Mutations in a minibinder against a Hyellaceae N-acetyltransferase domain protein

The target, an N-acetyltransferase domain-containing protein from Hyellaceae: MDICAIAKLDLQVISQLYVSVFSSPPWNEDWEFTWAYERLNWIYQSQGFAGYIALDSKQILGAIMGHFVPFKGKKGFEIVEFLVAANYQNQGIGKKLLTQLELNLKQDNYDYIWLLTAKDSSAESFYCQRNYQRDCKIVLLNKEL

The starting 63-residue minibinder: MEAVYEYAENVEEFERLWREYLKERFGMSDEEVERLKREVFEDPEEFEEFFRRYGGAAERVRV

Predicted starting complex, target first:
């Protein structure tokens, strides 16, 4: 299995995986390919983009994507999308992707990483097992327009 | 990307398999696939790199 930096040509492949993963349990979301591509291309075009794919024998197994977030002279990174193919979950692929991103961000003198994930989920547990901590001082607020 | 892991002898065959996979799996029209191809690949070299990275599933099948 190889971990590769994301190039633009990979976005449409990642979009195929995105639809498959998020249209399936537990997400069961209604995604179309073009909506997934629009979102992933927007992330790719972000200032300070970094992302990696996991490949095994020409098959995409997962991807992690995010971008630089400056704050008070600190270099932050937001993980925006992180997915693993459903039939390859719990095989350490997510750990390898996150480890590669963290290593490269550390080499580039990043100070911290943040992300949003579902509260009390297996995703939150995955991050907490890797020493990510819930920030209890922050909430997400939204409003339909 | 199941269809494109199939054995393809060259980039032209790979493109045909890729196009059919998008149409069958994701319901894309020929026009939508052509638009996607133009948006993703600036030139033929980028499509050939796509083929090199994701094509040639012969390694999965005994050579």

The site centered on the target helix running from Lys8 to Ser20, with Phe33 and Tyr37 of another helix on one side and Leu55 and Lys58 of a strand and loop on the other. The binder met it with three helices. Its Trp18, Leu22 and Phe26 lay along target Gln12, Gln16 and Val19, its Leu36 and Val40 reached target Tyr37, and its Arg53 and Tyr54 engaged target Asp10. All structures, and all judgments of whether binding rose, fell or held, came from computation rather than measurement. Each design was made from the current lead and compared with it.

The first design, L22F with E39D, was predicted to be harmful. Binder Leu22 had rested against target Gln16, and the backbone of binder Glu39 had hydrogen-bonded to target Lys8. The variant could not be placed reliably on the target. A phenyl ring may have crowded the first helix, or aspartate may have weakened the second, but the two effects could not be separated.

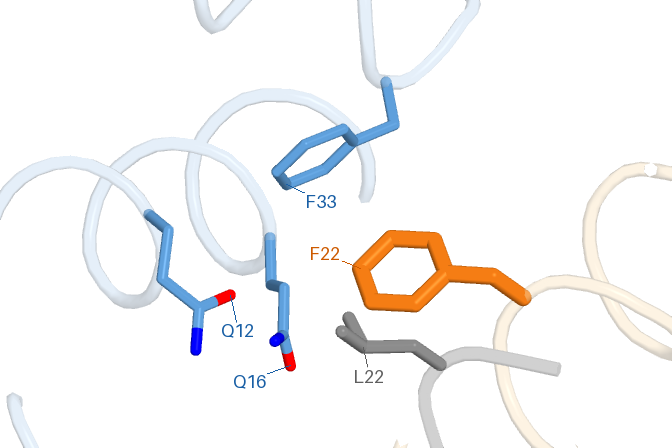
L22F near target Gln12, Gln16 and Phe33, with the old side chain gray, the new one orange and target residues blue. These views use one predicted model apiece and draw its polar contacts as dashes; the description keeps to bonds found in a majority of the models.

E46Q with Y54W ranked far lower. In the third helix, binder Glu46 had only grazed target Leu9, whereas binder Tyr54 had hydrogen-bonded to target Asp10 and lain against Val13 and Leu55. No dependable complex emerged. Tryptophan is bulkier and lacks the tyrosine hydroxyl, making it the likelier cause, though it was not tested alone.

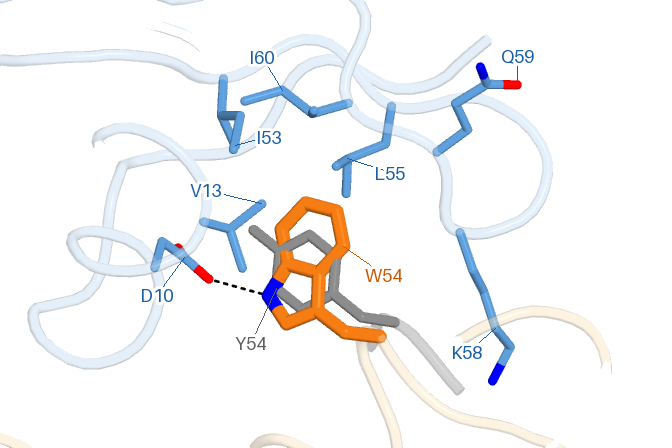
Y54W among target Asp10, Val13, Ile53 and Leu55.

G55Y was computed to be unfavorable. Binder Gly55, in the loop after the third helix, had sat just within reach of target Lys58. The tyrosine hydrogen-bonded to the target's Lys8 backbone, Gln12 and Tyr37 and leaned on Lys8 and Leu9, but with the binder in a different pose. The new contacts apparently did not make up for the arrangement they replaced.

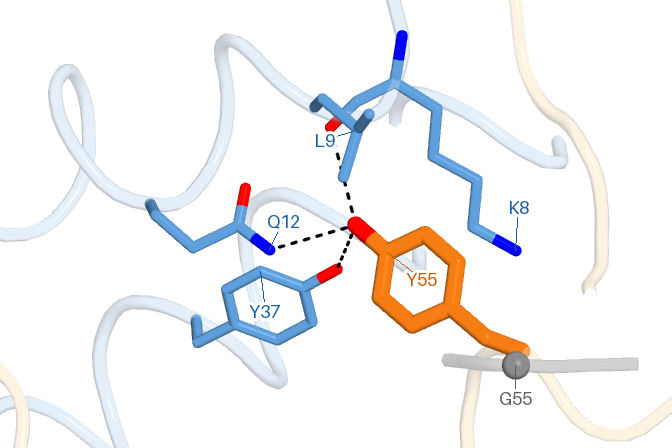
G55Y with target Lys8, Leu9, Gln12 and Tyr37, the old binder overlaid on the new pose.

E2K was predicted to be helpful and became the current lead. Glu2, in the binder's N-terminal loop, had made no lasting contact. Lysine hydrogen-bonded to the backbone of target Ser57 and lay along Gln59. Its amine can donate to a backbone carbonyl, as a carboxylate cannot, which probably helped tether this end of the binder.

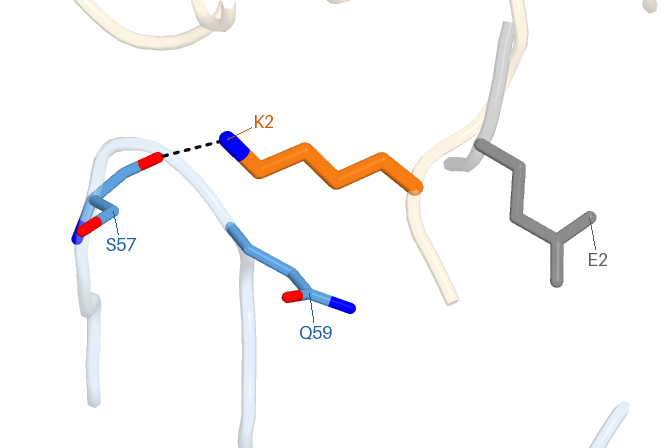
E2K beside target Ser57 and Gln59.

R35E with E49A ranked higher, and both mutations were carried forward. Binder position 35, in the second helix, stayed clear of the target with either residue. In the third helix, Glu49 had pressed against target Leu9, which alanine only brushed. Binder Glu39 also gained a hydrogen bond to target Tyr37. Removing a charge from beside a leucine may have helped, but neither mutation could be credited alone.

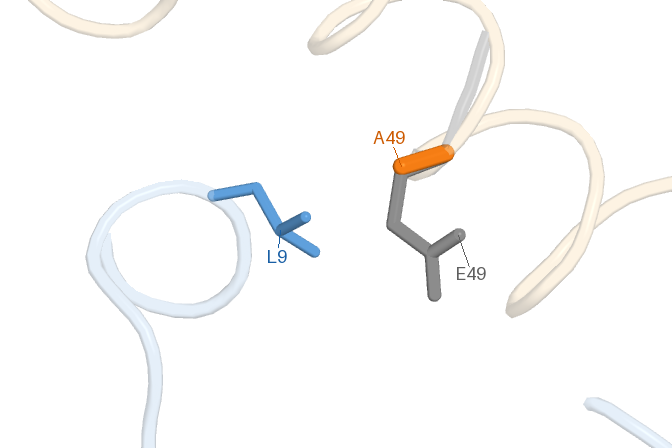
E49A next to target Leu9.

L36V with Y54R was expected to hurt badly. Binder Leu36 had bridged target Gln12, Phe33 and Tyr37, while binder Tyr54 had joined a hydrogen bond to target Asp10 with packing on Val13 and Leu55. The modelled binding position became uncertain. Valine has less reach than leucine, and arginine, although it can pair with aspartate, has no ring to cover nonpolar neighbors. Either could have been responsible.

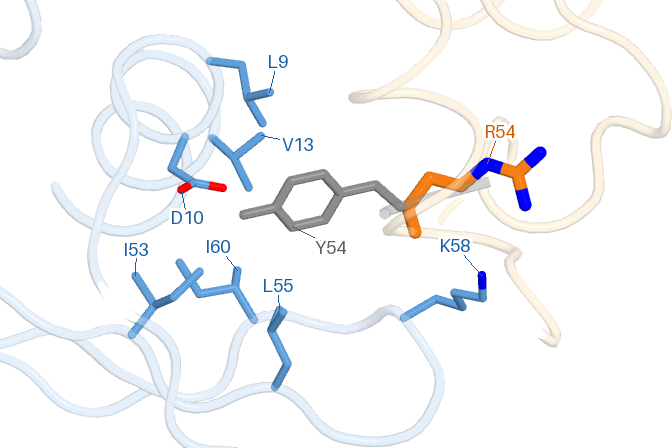
Y54R near target Asp10, Val13 and Leu55, the variant overlaid on the earlier design's pose.

F26M with G55S ranked lower. At the end of the binder's first helix, methionine touched the same target residues as phenylalanine: Gln16, Val19 and Phe33. Serine, however, lost the hydrogen bond that the Gly55 backbone now made to target Lys58. Binder Tyr21 settled against target Gln16, while binder Phe41 left target Leu9. As with tyrosine at 55, the loop may have needed glycine's backbone freedom, though the methionine could also have been costly.

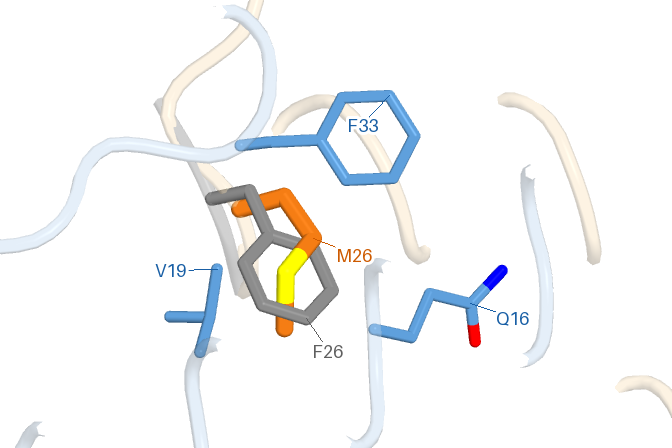
F26M against target Gln16, Val19 and Phe33.

The pairing of F26M with M28L was computed to be strongly unfavorable. Binder Phe26 and Met28, the latter in the loop that follows, had both rested on target Phe33. With both replaced, no trustworthy pose was found. Disturbed packing around that ring was a plausible cause, without pointing to either mutation in particular.

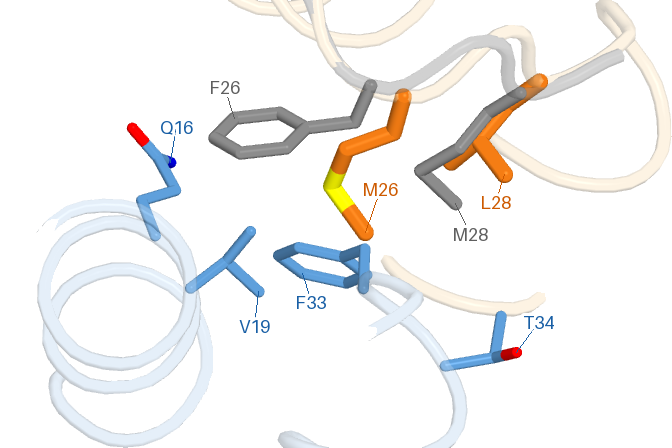
F26M and M28L near target Val19 and Phe33, the variant superimposed on the earlier design's pose.

M1Q with F26M ranked far lower. Binder Met1 had skimmed target Gln59 and Asn87, and glutamine made a backbone hydrogen bond to Gln59. Binder Met26 kept target Gln16 and Phe33 but lost Val19. Binder Tyr21 gained packing on target Gln16, while binder Glu39 lost its bond to target Tyr37. Suspicion grew around F26M, now present in three lower-ranking designs.

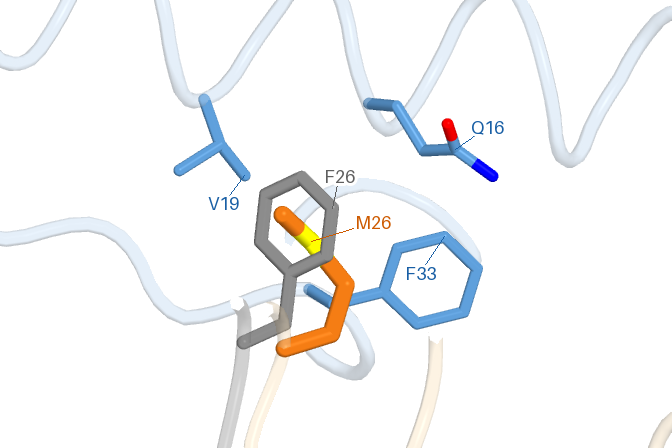
F26M with target Gln16, Val19 and Phe33.

R25Y with A49W was predicted to be harmful. Arg25, in the binder's first helix, had faintly touched target Ser20, and tyrosine made no stable contact. Tryptophan at binder position 49 restored packing on target Leu9, but binder Glu39 lost its hydrogen bond to target Tyr37. That bond had appeared along with Ala49, so a small residue here may have let the second helix sit better.

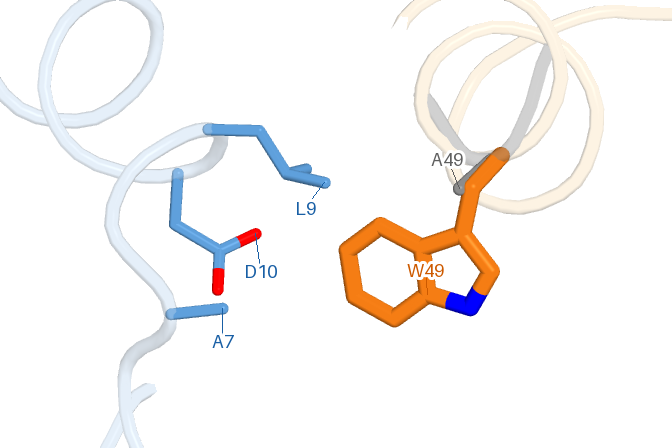
A49W beside target Ala7, Leu9 and Asp10.

M1Q alone was predicted to be harmless, ranking about level, and was not kept. Like methionine, glutamine at the binder's tip only brushed target Gln59. The position seemed to contribute little, which suggested that the earlier loss with M1Q and F26M came from position 26.

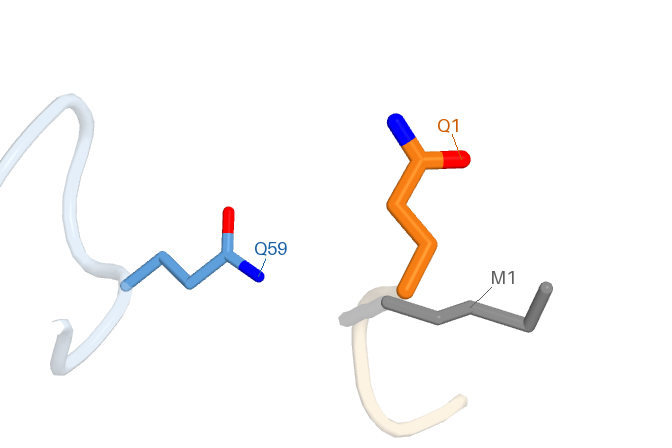
M1Q near target Gln59.

On its own, F26M was expected to hurt severely. Binder Phe26 had spanned target Gln16, Val19 and Phe33, and without it the complex could not be modelled with confidence. A rigid aromatic ring probably filled this patch better than a flexible methionine, even where methionine had reached the same residues. The contacts did not explain why the loss had been smaller alongside G55S.

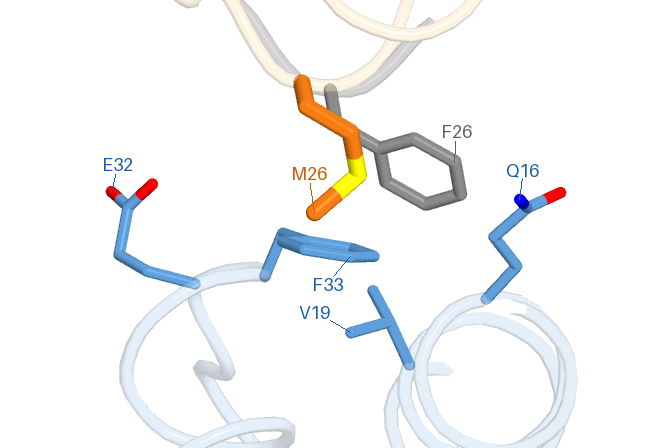
F26M near target Gln16, Val19 and Phe33, the variant laid over the earlier design's pose.

K2E with R25E ranked lower. Glutamate at binder position 2 gave up the hydrogen bond to target Ser57 and barely reached Gln59, and binder Glu25 lost the light contact with target Ser20. Binder Tyr21 and Phe50 gained packing on target Gln16 and Leu9, respectively, evidently too little to compensate. The result fitted the earlier gain from lysine at 2.

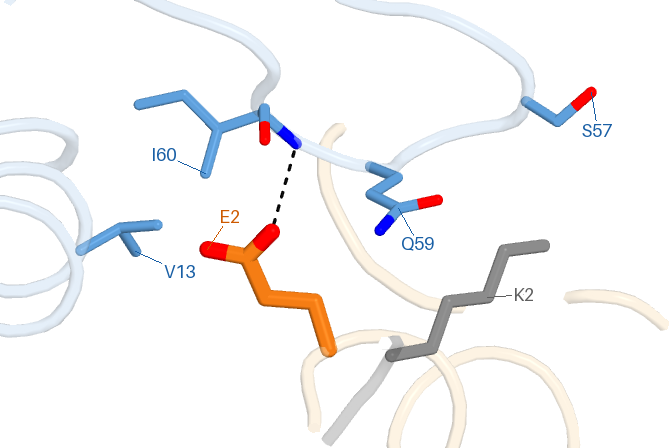
K2E with target Val13, Ser57, Gln59 and Ile60.

K2E with Y5I was computed to be unfavorable. The binder's N-terminal loop lost two hydrogen bonds, from Lys2 to the backbone of target Ser57 and from Tyr5 to target Gln16, and neither replacement held a contact. Binder Tyr21 again moved against target Gln16. Isoleucine has no side-chain hydrogen-bonding group, but its cost could not be told apart from that of losing the lysine.

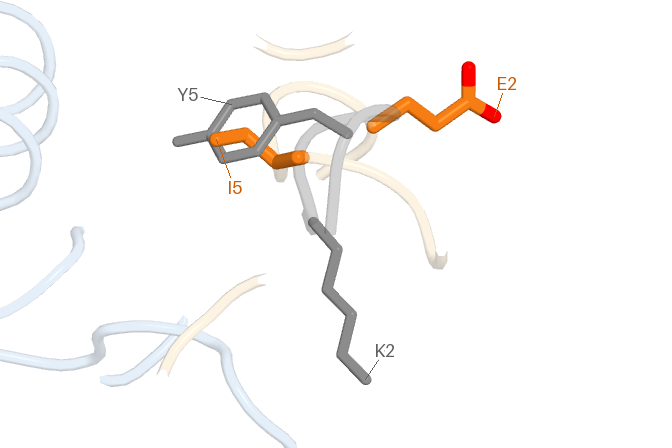
K2E and Y5I, the old binder overlaid on the new pose, with no target residue close enough to draw.

V40Y was predicted to be very harmful. Binder Val40, at the end of the second helix, had nestled among target Leu9, Gln12 and Tyr37. The tyrosine variant found no reliable placement, most likely because a space suited to valine could not take so large a ring.

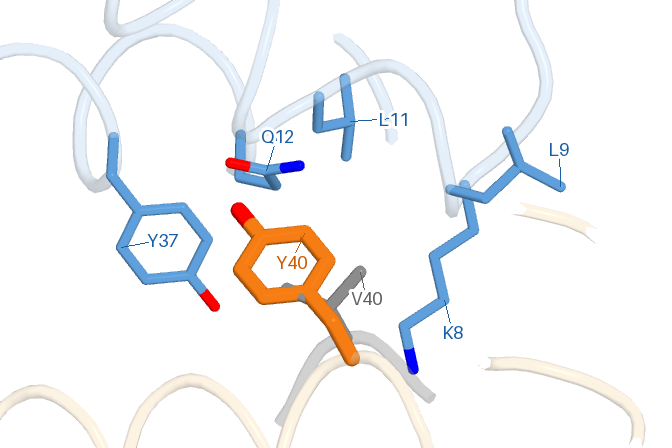
V40Y among target Lys8, Leu9, Gln12 and Tyr37.

Y21E with V40T ranked far lower. Binder position 21 only skirted target Gln16 with either residue. Binder Thr40 kept target Leu9 and hydrogen-bonded to Tyr37, but no longer packed against Gln12 or Tyr37, and binder Glu39 lost its own bond to that tyrosine. Threonine is about the size of valine, so the space may need a nonpolar occupant as well as a small one. Glu21 could also have destabilized the first helix.

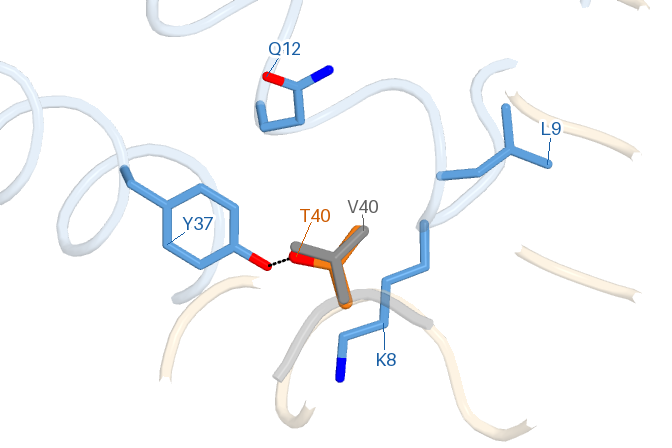
V40T with target Lys8, Leu9, Gln12 and Tyr37.

L22V with A57L was expected to hurt greatly. Binder Leu22 had lain against target Gln16 and Phe33, while Ala57, in the binder's C-terminal loop, had no persistent contact. The pose became unreliable. Valine is shorter and less suited to helices, and with the earlier L22F design this hinted that leucine fitted best, though neither mutation was isolated. Leu57 might also have crowded the target loop.

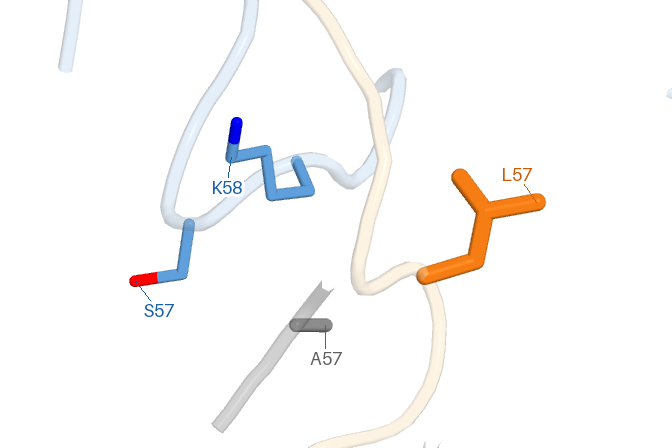
A57L near target Ser57 and Lys58, the variant overlaid on the earlier design's pose.

M28L with V61A was computed to be favorable and became the current lead. Binder Leu28 lay against target Phe33 as methionine had, and binder position 61 stayed away from the target before and after. These contacts did not explain the gain or show which mutation supplied it. Leucine at 28 was at least acceptable when Phe26 remained beside it.

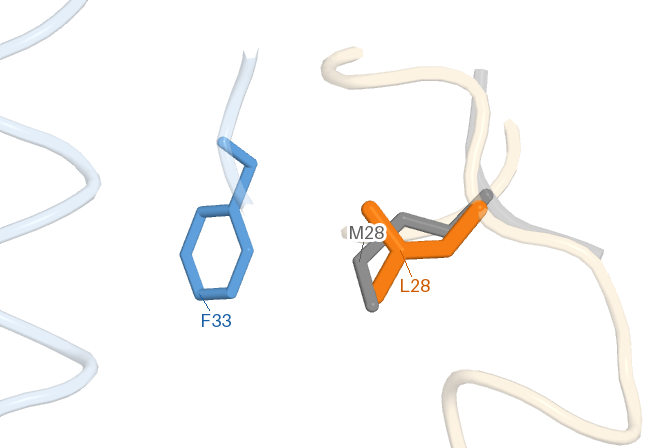
M28L against target Phe33.

That design was the best overall, carrying E2K, M28L, R35E, E49A and V61A. It ranked far higher than the start and had a confidently predicted interface, in which binder Glu39 formed a salt bridge with target Lys8 and hydrogen bonds to Tyr37 and Asn41.

Its sequence: MKAVYEYAENVEEFERLWREYLKERFGLSDEEVEELKREVFEDPEEFEAFFRRYGGAAERARV

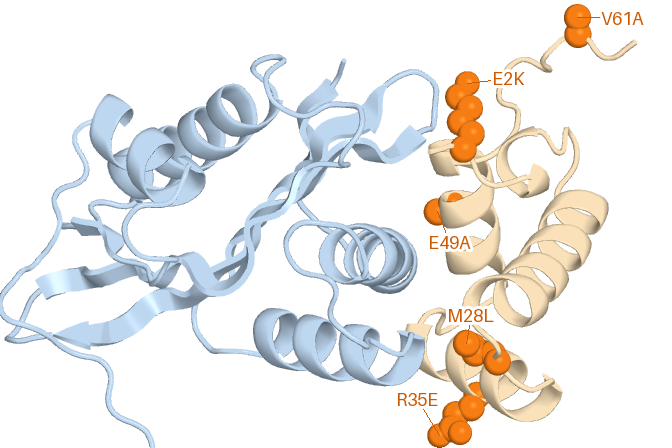
The whole final complex, with the target pale blue, the binder pale orange and side chains that differ from the start as orange spheres.

For this target, the predictions favor closely fitted nonpolar side chains bordered by hydrogen bonds. Single mutations gave the firmest support to four binder positions: phenylalanine at 26 against target Val19 and Phe33, a small nonpolar valine at 40 between target Leu9 and Tyr37, glycine at 55 beside target Lys58, and lysine at 2 reaching target Ser57 and Gln59. Paired mutations suggested keeping binder Tyr54 at target Asp10, leucines at 22, 28 and 36 around target Phe33, Glu39 near target Lys8 and Tyr37, Tyr5 at target Gln16, and a small residue at 49. Binder Trp18 and Arg53, which bonded to target Gln12 and Asp10, were never varied.

The predictions argue against methionine at binder position 26, bulk at 40 or 55, glutamate at 2 and, less certainly, a polar residue at 40 or tryptophan or arginine at 54. They did not favor a new hydrogen bond when it came with lost packing or a changed pose.